The target is a nucleotidyltransferase family protein from Microvirga.

Target sequence: MISDSDGIVAFLQSRPDMLRILRAVETLGLPDCWVGAGFIRNAVWGALTGQPNASSWDDVDVVYFCRSDLSPSRDQALGDALQAVCPDVKWSVKNQARMHIGNDDQPYTDTEDALRHWPECCTAIAARCADRTIALLAPFGLDDLLSMVVRPTPSCASKMGVYRGRVDGKRWQRRWPMLRIDFAPP

Starting minibinder sequence: MTKKEEKIVDLFEWFALAFRVQTVFANFEIDDEKERIKKAKEIFKELVKEYSKKLEKILKMPDNQ

Computed backbone of the complex, before any changes:
């Protein structure tokens, strides 16, 4: 049973399909680079509920932080390079140093700060592989993820429409009816 | 630099990135040094073919575009 960070690390290490993705991202050599959001969340929820992982994630979200090259074309090139080694994955590569503009936020200071502005606490989770070691990034901790709670992050206090739109669009309760979804502003 | 010249520079950066990613990723699954070298040579040859096709498209662009 997955009950803490060590449990998530062990789970990821037991999944060759997920390790392959983490290792592919490792080859990019990007600063402050992580794989997060639905990649981690959906797989953990699948494991907690005894569901096969055949469709646990849609996109694989690769996030990194580099102020010296903000160009979206670099993100596209990085995604193309990953596509060549993992053609069965729908890659999304985003330099978090430029994402505040589209998110209507102040500039972020690093990848962790970018995650603090994601809509749900259970989504603000990432992992990376380096030298066969898995590290986790979880600015709001793991409790919501592991207890199957969907709750807005503090940054959504002024953006509750974004949060509600994601809940409605993702339809997580169709896959995981036991989810508890909190609509109270943080 | 002109837009054509920028695309040529970008193409070389693509080549270097593609070679790194594909070679390092393949090496995760290959223990034998001779087989790793053989695989790297295969990757290089295929990327040169792709590089040549992409370069040809860029060189056919109108100047200053």
């Amino acid at each position: 049973m997955i009950s803490d960070s060590d449990g998530i690390v062990a789970f990821l290490q037991s999944r060759p399909d997920m390790l392959r993705i983490l290792r592919a991202v490792e080859t990019l050599g990007l600063p402050d680079c992580w794989v997060g959001a639905g990649f981690i969340r959906n797989a953990v929820w699948g494991a907690l509920t005894g569901q096969p992982n055949a469709s646990s994630w849609d996109d694989v979200d690769v996030v990194y932080f580099c102020r010296s090259d903000l160009s979206p074309s670099r993100d596209q090139a990085l995604g193309d390079a990953l596509q060549a080694v993992c053609p069965d994955v729908k890659w999304s590569v985003k330099n978090q140093a430029r994402m505040h503009i589209g998110n209507d936020d102040q500039p972020y200071t690093d990848t962790e700060d970018a995650l603090r502005h994601w809509p749900e606490c259970c989504t603000a989770i990432a992992a990376r592989c380096a030298d066969r070691t898995i590290a986790l990034l979880a600015p709001f901790g793991l409790d919501d993820l592991l207890s199957m709670v969907v709750r807005p992050t503090p940054s959504c206090a002024s953006k509750m429409g974004v949060y509600r739109g994601r809940v409605d669009g993702k339809r997580w309760q169709r896959r995981w009816p036991m989810l508890r979804i909190d609509f109270a502003p943080p | 630099m002109t837009k054509k010249e920028e695309k040529i520079v970008d193409l070389f950066e693509w080549f270097a990135l593609a070679f790194r990613v594909q070679t390092v990723f393949a090496n995760f699954e290959i223990d034998d040094e001779k087989e790793r070298i053989k695989k790297a040579k295969e990757i290089f040859k295929e990327l040169v073919k792709e590089y040549s096709k992409k370069l040809e498209k860029i060189l056919k662009m109108p100047d200053n575009q």

All structures and binding changes here are computational predictions, not measurements.

Problem. What happens if the binder's first helix receives the swap F28N?

Solution. This swap is predicted to weaken binding. The binder's F28 rests against target R23 and T27, whereas the asparagine candidate has no reliable placement on the target. A small polar amide probably cannot cover the nonpolar parts of those side chains as a ring does. The starting design stays.

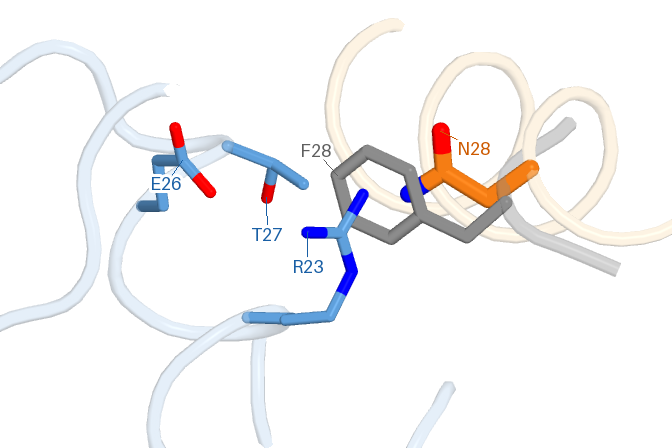
F28N is shown with the old side chain in gray, the new one in orange, and target R23, E26 and T27 in blue. These views use one predicted model apiece and draw its polar contacts as dashes; the text counts only contacts that most of the models share.

Problem. One turn back along the helix, how does F25M fare?

Solution. Predicted binding is about unchanged. The binder's F25 touches target R20, R23, A24, T27 and V85, and methionine keeps all but R23. Elsewhere, binder V21 picks up target L28 while binder L17 loses target A81. A flexible hydrophobic chain seems able to stand in for the ring, but it offers no advantage, so F25 remains.

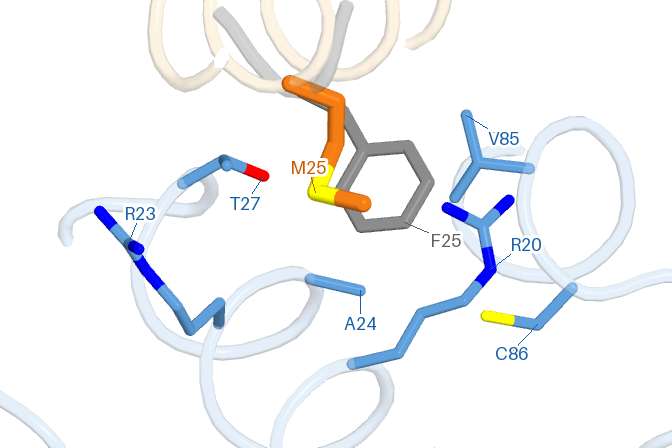
F25M is shown with target R20, R23, A24, T27, V85 and C86.

Problem. What does F25Q do at the same position?

Solution. Glutamine is predicted to weaken binding greatly. The ring had bridged two target helices, and now no dependable complex emerges. Glutamine is close to methionine in size, so polarity is the likelier cause: its amide would give up water to sit against target A24 and V85, whose side chains offer no hydrogen bonds. The swap is dropped.

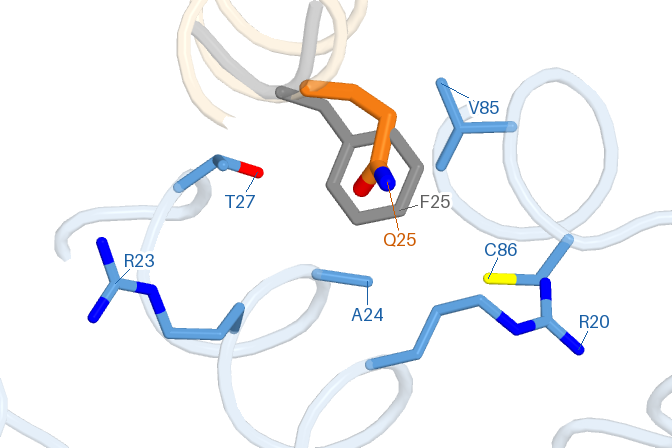
F25Q is laid onto the earlier design's pose, with target R20, R23, A24, T27, V85 and C86.

Problem. E6K reverses a charge near the start of the binder's first helix. Does it matter?

Solution. It is predicted to strengthen binding. Neither glutamate nor lysine makes lasting contact with the target here, so contacts do not explain the gain. A shift in the binder's overall charge is one possibility. The E6K candidate becomes the best design so far.

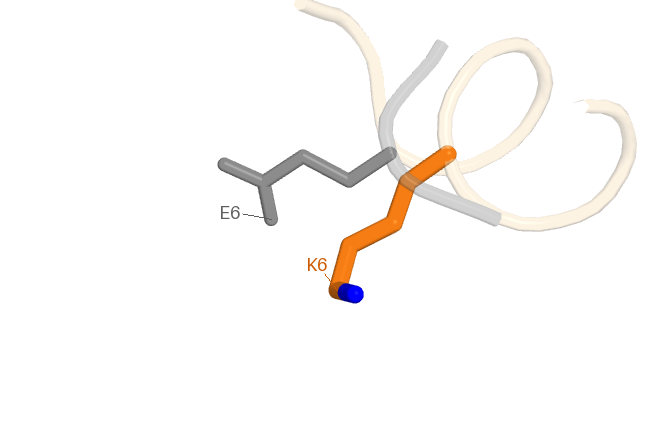
E6K is shown, with no target residue near enough to draw.

Problem. With K6 in place, what comes of pairing V21A with F25Y?

Solution. The prediction is much weaker binding. Binder V21 had met target A81 and V85, beside the patch covered by F25, and the new candidate finds no settled position. Alanine removes hydrophobic bulk, and tyrosine adds a hydroxyl that may be awkward to bury. Either could be responsible, and neither is kept.

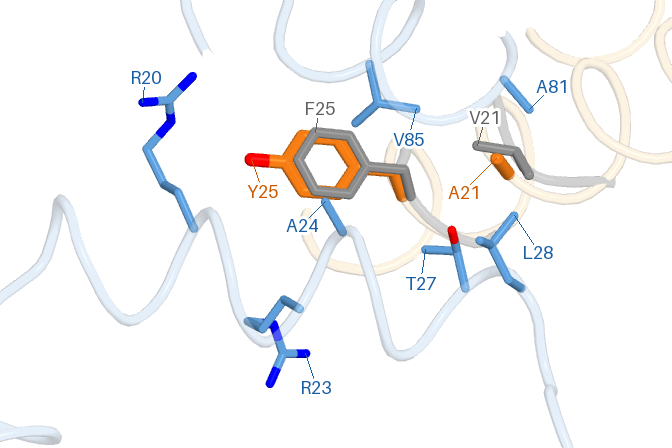
V21A and F25Y are shown with target R20, R23, A24, T27, L28, A81 and V85.

Problem. How does the binder respond to E13S, also in its first helix?

Solution. Binding is predicted to strengthen. Position 13 has no persistent target partner before or after, leaving the gain without a direct explanation. Like E6K, this swap removes a negative charge, which may hint at a longer-range electrostatic effect. The best design so far now carries K6 and S13.

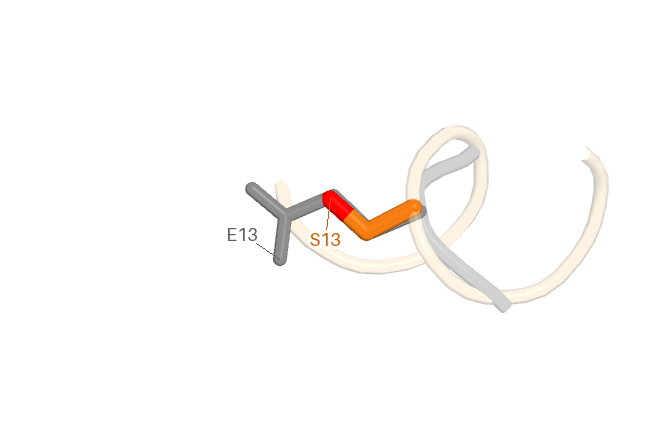
E13S is shown, with no target residue within drawing range.

Problem. Suppose V24F in the binder's first helix comes with M61E in a loop near its end. What follows?

Solution. Together they are predicted to weaken binding sharply. Binder V24 had leaned on target T27, while M61 had no regular partner, and afterward the binder cannot be placed with confidence. A ring may be too bulky where valine fits, though the new charge at 61 could also contribute. Both swaps are discarded.

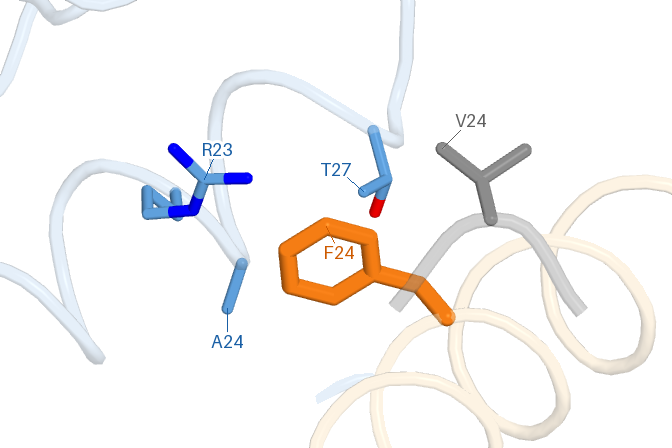
V24F is shown with target R23, A24 and T27.

Problem. What is the effect of N64E, in the loop at the binder's tail?

Solution. Binding is expected to stay about the same. Neither side chain engages the target steadily, although binder L17 loses its contact with target A77. An added negative charge seems tolerated here, so net charge alone is an incomplete account of the earlier gains. N64 is retained.

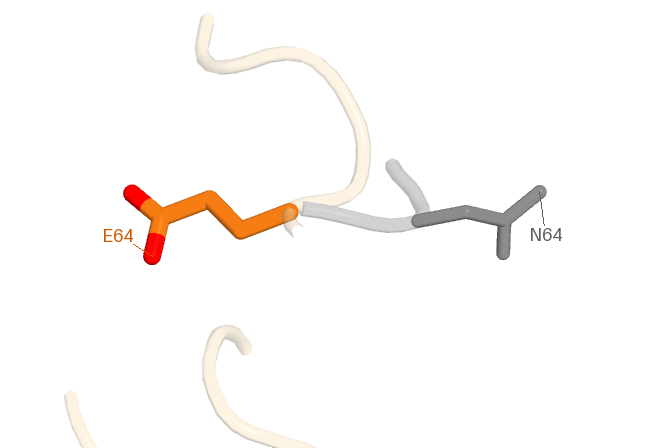
N64E is shown with the old binder laid onto the new pose and no target residue close enough to draw.

Problem. Back in the binder's first helix, what does Q22K bring?

Solution. It is predicted to weaken binding by a wide margin. Binder Q22 lies against target V85, and with lysine the bound arrangement becomes uncertain. A neutral amide may be acceptable beside this hydrophobic residue where a full charge is costly. Making the binder more positive is evidently no general recipe, and Q22 stays.

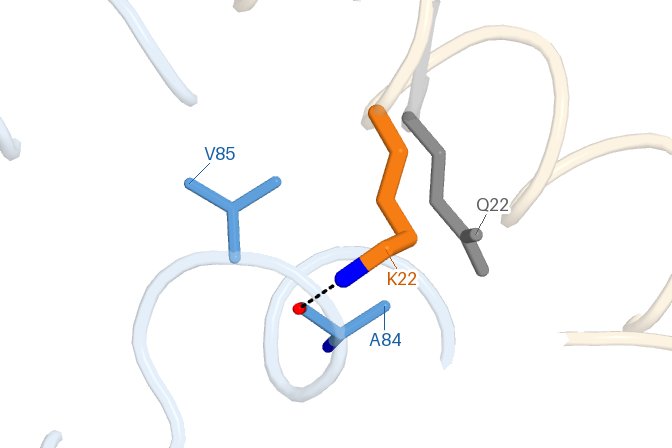
Q22K is shown with target A84 and V85.

Problem. L17F adds a ring to the binder's first helix while F28L removes one. How does the trade work out?

Solution. Predicted binding weakens greatly. In the best design so far, L17 nestles against target A77, L78 and A81, and F28 touches target R23. The candidate yields no trustworthy pose. Phenylalanine might crowd the first site, or leucine might cover the second poorly, but the effects cannot be separated. Neither swap goes forward.

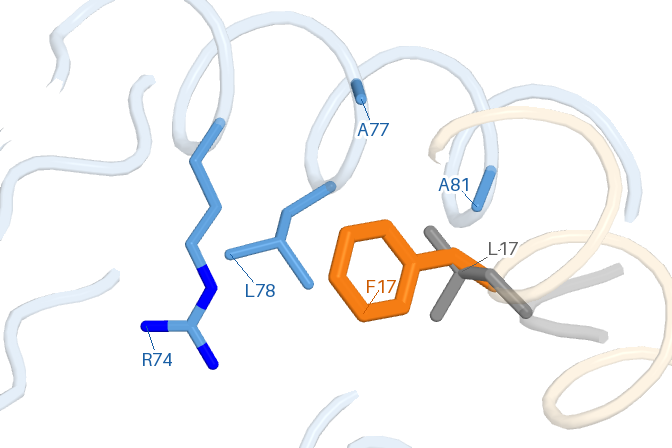
L17F is shown with target R74, A77, L78 and A81.

Problem. The binder has an R20 of its own, in the first helix. What does R20Y do?

Solution. Tyrosine is predicted to weaken binding severely. In the best design so far, this arginine forms a hydrogen bond to the backbone of target T27, and the tyrosine candidate has no well-defined docking. Tyrosine can donate a hydrogen bond too, but its rigid ring probably cannot put the donor in the same place. The arginine is kept.

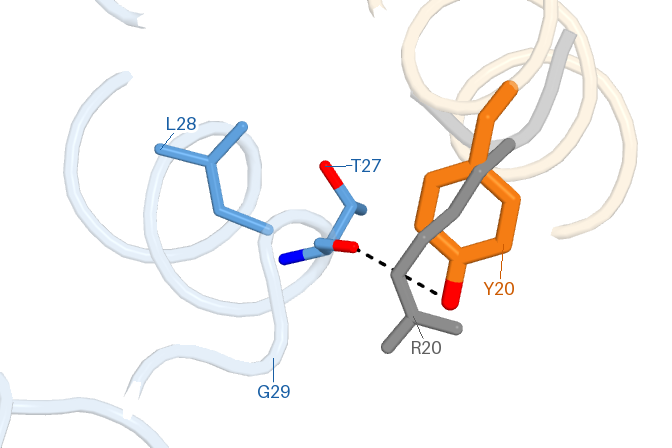
Binder R20Y is shown with target T27, L28 and G29.

Problem. V21T exchanges a methyl group for a hydroxyl at the next binder position. What is the result?

Solution. The swap is predicted to weaken binding. Valine contacts target A81 and V85, whereas threonine contacts target T27 and L28 on the other helix. The two side chains are similar in shape, which suggests that the A81 and V85 surface prefers a wholly nonpolar partner. V21 remains.

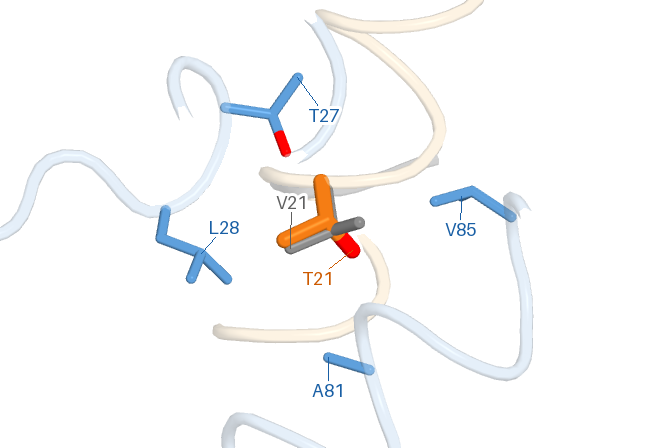
V21T is shown with target T27, L28, A81 and V85.

Problem. What if the binder takes R20G?

Solution. A large weakening of binding is predicted. The hydrogen bond to the target's T27 backbone disappears, and glycine makes no consistent contact in its place. Glycine also tends to loosen helices, which could add to the cost of the missing bond. The best design so far is unchanged.

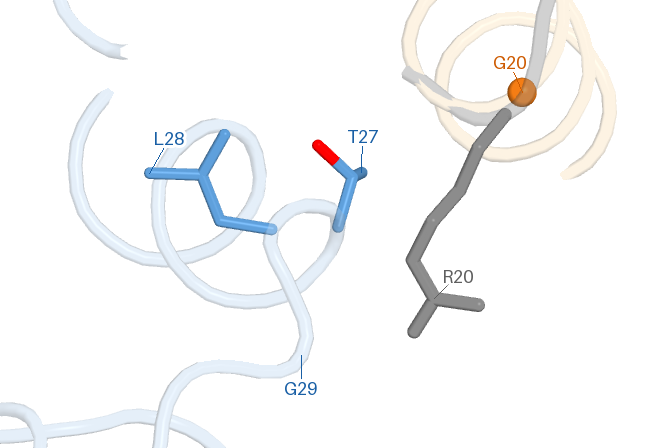
Binder R20G is shown with target T27, L28 and G29.

Problem. How do S13D and V24Y, both in the binder's first helix, fare together?

Solution. They are predicted to weaken binding greatly. Binder S13 had no stable target contact and V24 sat against target T27, but this candidate lacks a convincing bound position. Both candidates with a ring at 24 fare badly, consistent with limited room. Each carries another swap, however, and S13D restores a negative charge where removing one had helped. The pair is set aside.

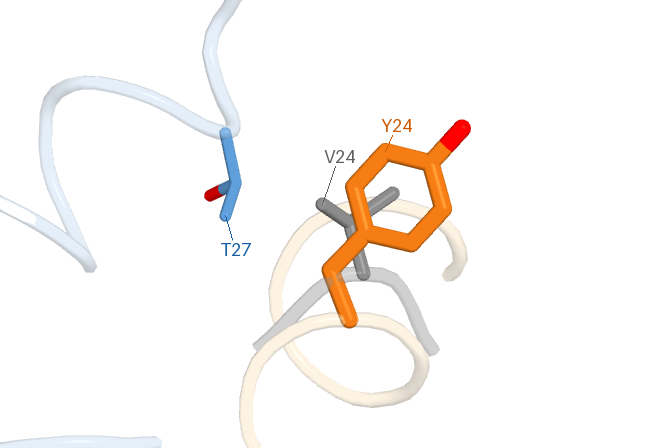
V24Y is shown with target T27.

Problem. Where does R20A leave the binder?

Solution. Its predicted binding is far weaker. A methyl group cannot reproduce arginine's hydrogen bond to the backbone of target T27, and no clear pose results. Since alanine suits helices well, the glycine result is unlikely to reflect helix loosening alone. Loss of the arginine side chain is the common thread, and the swap is rejected.

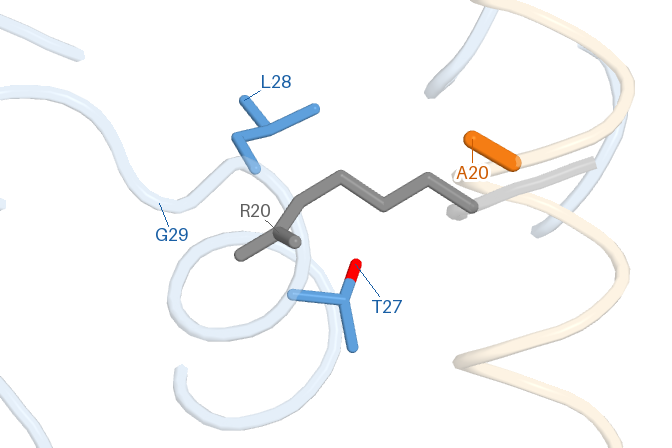
Binder R20A is shown with target T27, L28 and G29.

Problem. What happens when A18H and F28Y enter the binder's first helix together?

Solution. The pair is predicted to strengthen binding. Binder A18 had no lasting partner, but histidine reaches target A81. Binder Y28 preserves the ring's contact with target R23 and adds a hydrogen bond to target E26, while binder L17 loses target A77. Tyrosine plausibly suits this spot by offering a polar tip along with the ring that asparagine lacked. Neither swap is tested alone, so the credit belongs to the pair, and both join the best design so far.

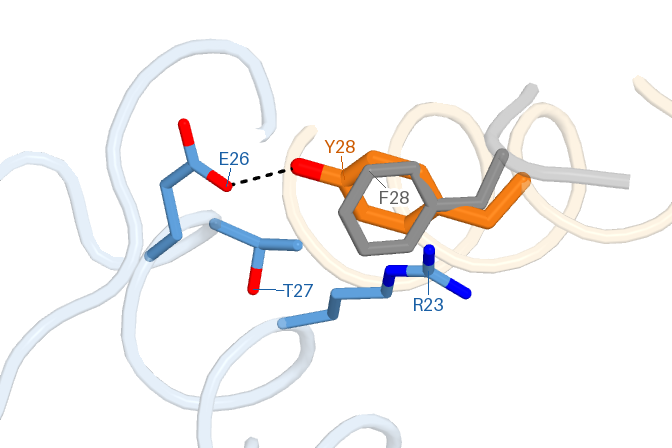
F28Y is shown with target R23, E26 and T27.

Problem. With H18 and Y28 present, how does the binder take R20S?

Solution. Serine is predicted to weaken binding sharply. Binder R20 still bonds to the backbone of target T27 before the swap, and afterward the placement is unreliable. Serine has a hydroxyl but is probably too short to span the gap, so arginine stays.

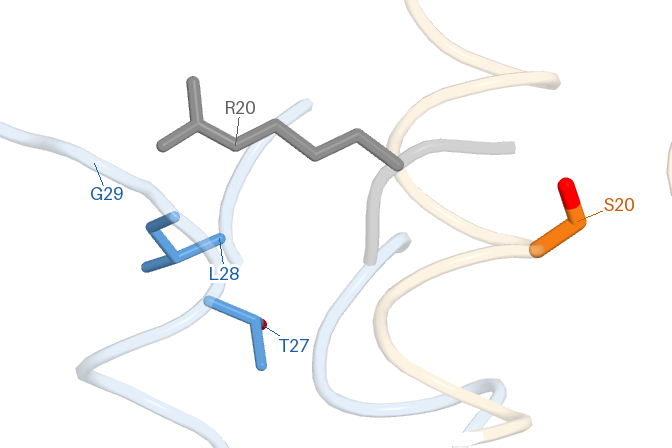
Binder R20S is laid onto the earlier design's pose, with target T27, L28 and G29.

The best design overall carries E6K, E13S, A18H and F28Y. It is predicted to bind far more strongly than the starting design, and its interface is modelled with confidence.

Final sequence: MTKKEKKIVDLFSWFALHFRVQTVFANYEIDDEKERIKKAKEIFKELVKEYSKKLEKILKMPDNQ

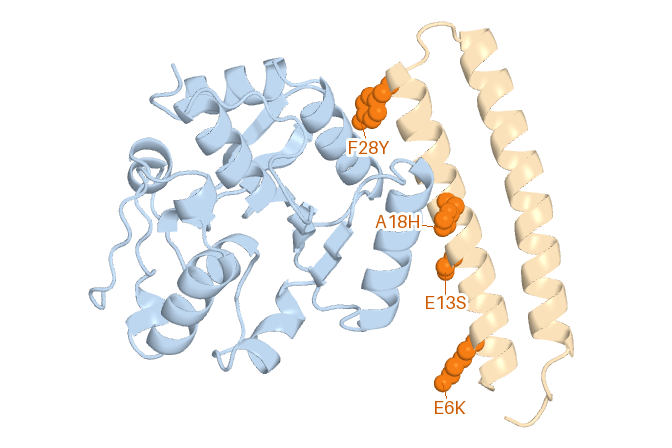
The final complex is shown with the target in pale blue, the binder in pale orange, and side chains that differ from the start as orange spheres.

What does this target want from a binder? The predictions favor one helix laid across two target helices, with a hydrophobic center. Binder L17 meets target L78 and A81, V21 meets target T27, A81 and V85, and V24 meets target T27. Binder F25 spans from target R20, R23, A24 and T27 to V85 and C86. Position 21 does best with nonpolar valine among the residues tried, and position 25 calls for a large hydrophobic side chain, either phenylalanine or methionine.

Around that center, the predictions favor arginine at binder position 20 to reach the target's T27 backbone, and neutral glutamine at 22 beside target V85. They also favor the combination of H18 against target A81 and Y28 against target R23 and E26. Away from the interface, K6 and S13 are each preferred to glutamate, for reasons the contacts leave open.

The swaps to avoid, by these predictions, are those that replace binder R20, make 21 or 25 polar, put lysine at 22, or trade the ring at 28 for a small amide. Rings at 17 and 24 also deserve caution, though they are seen only alongside other swaps.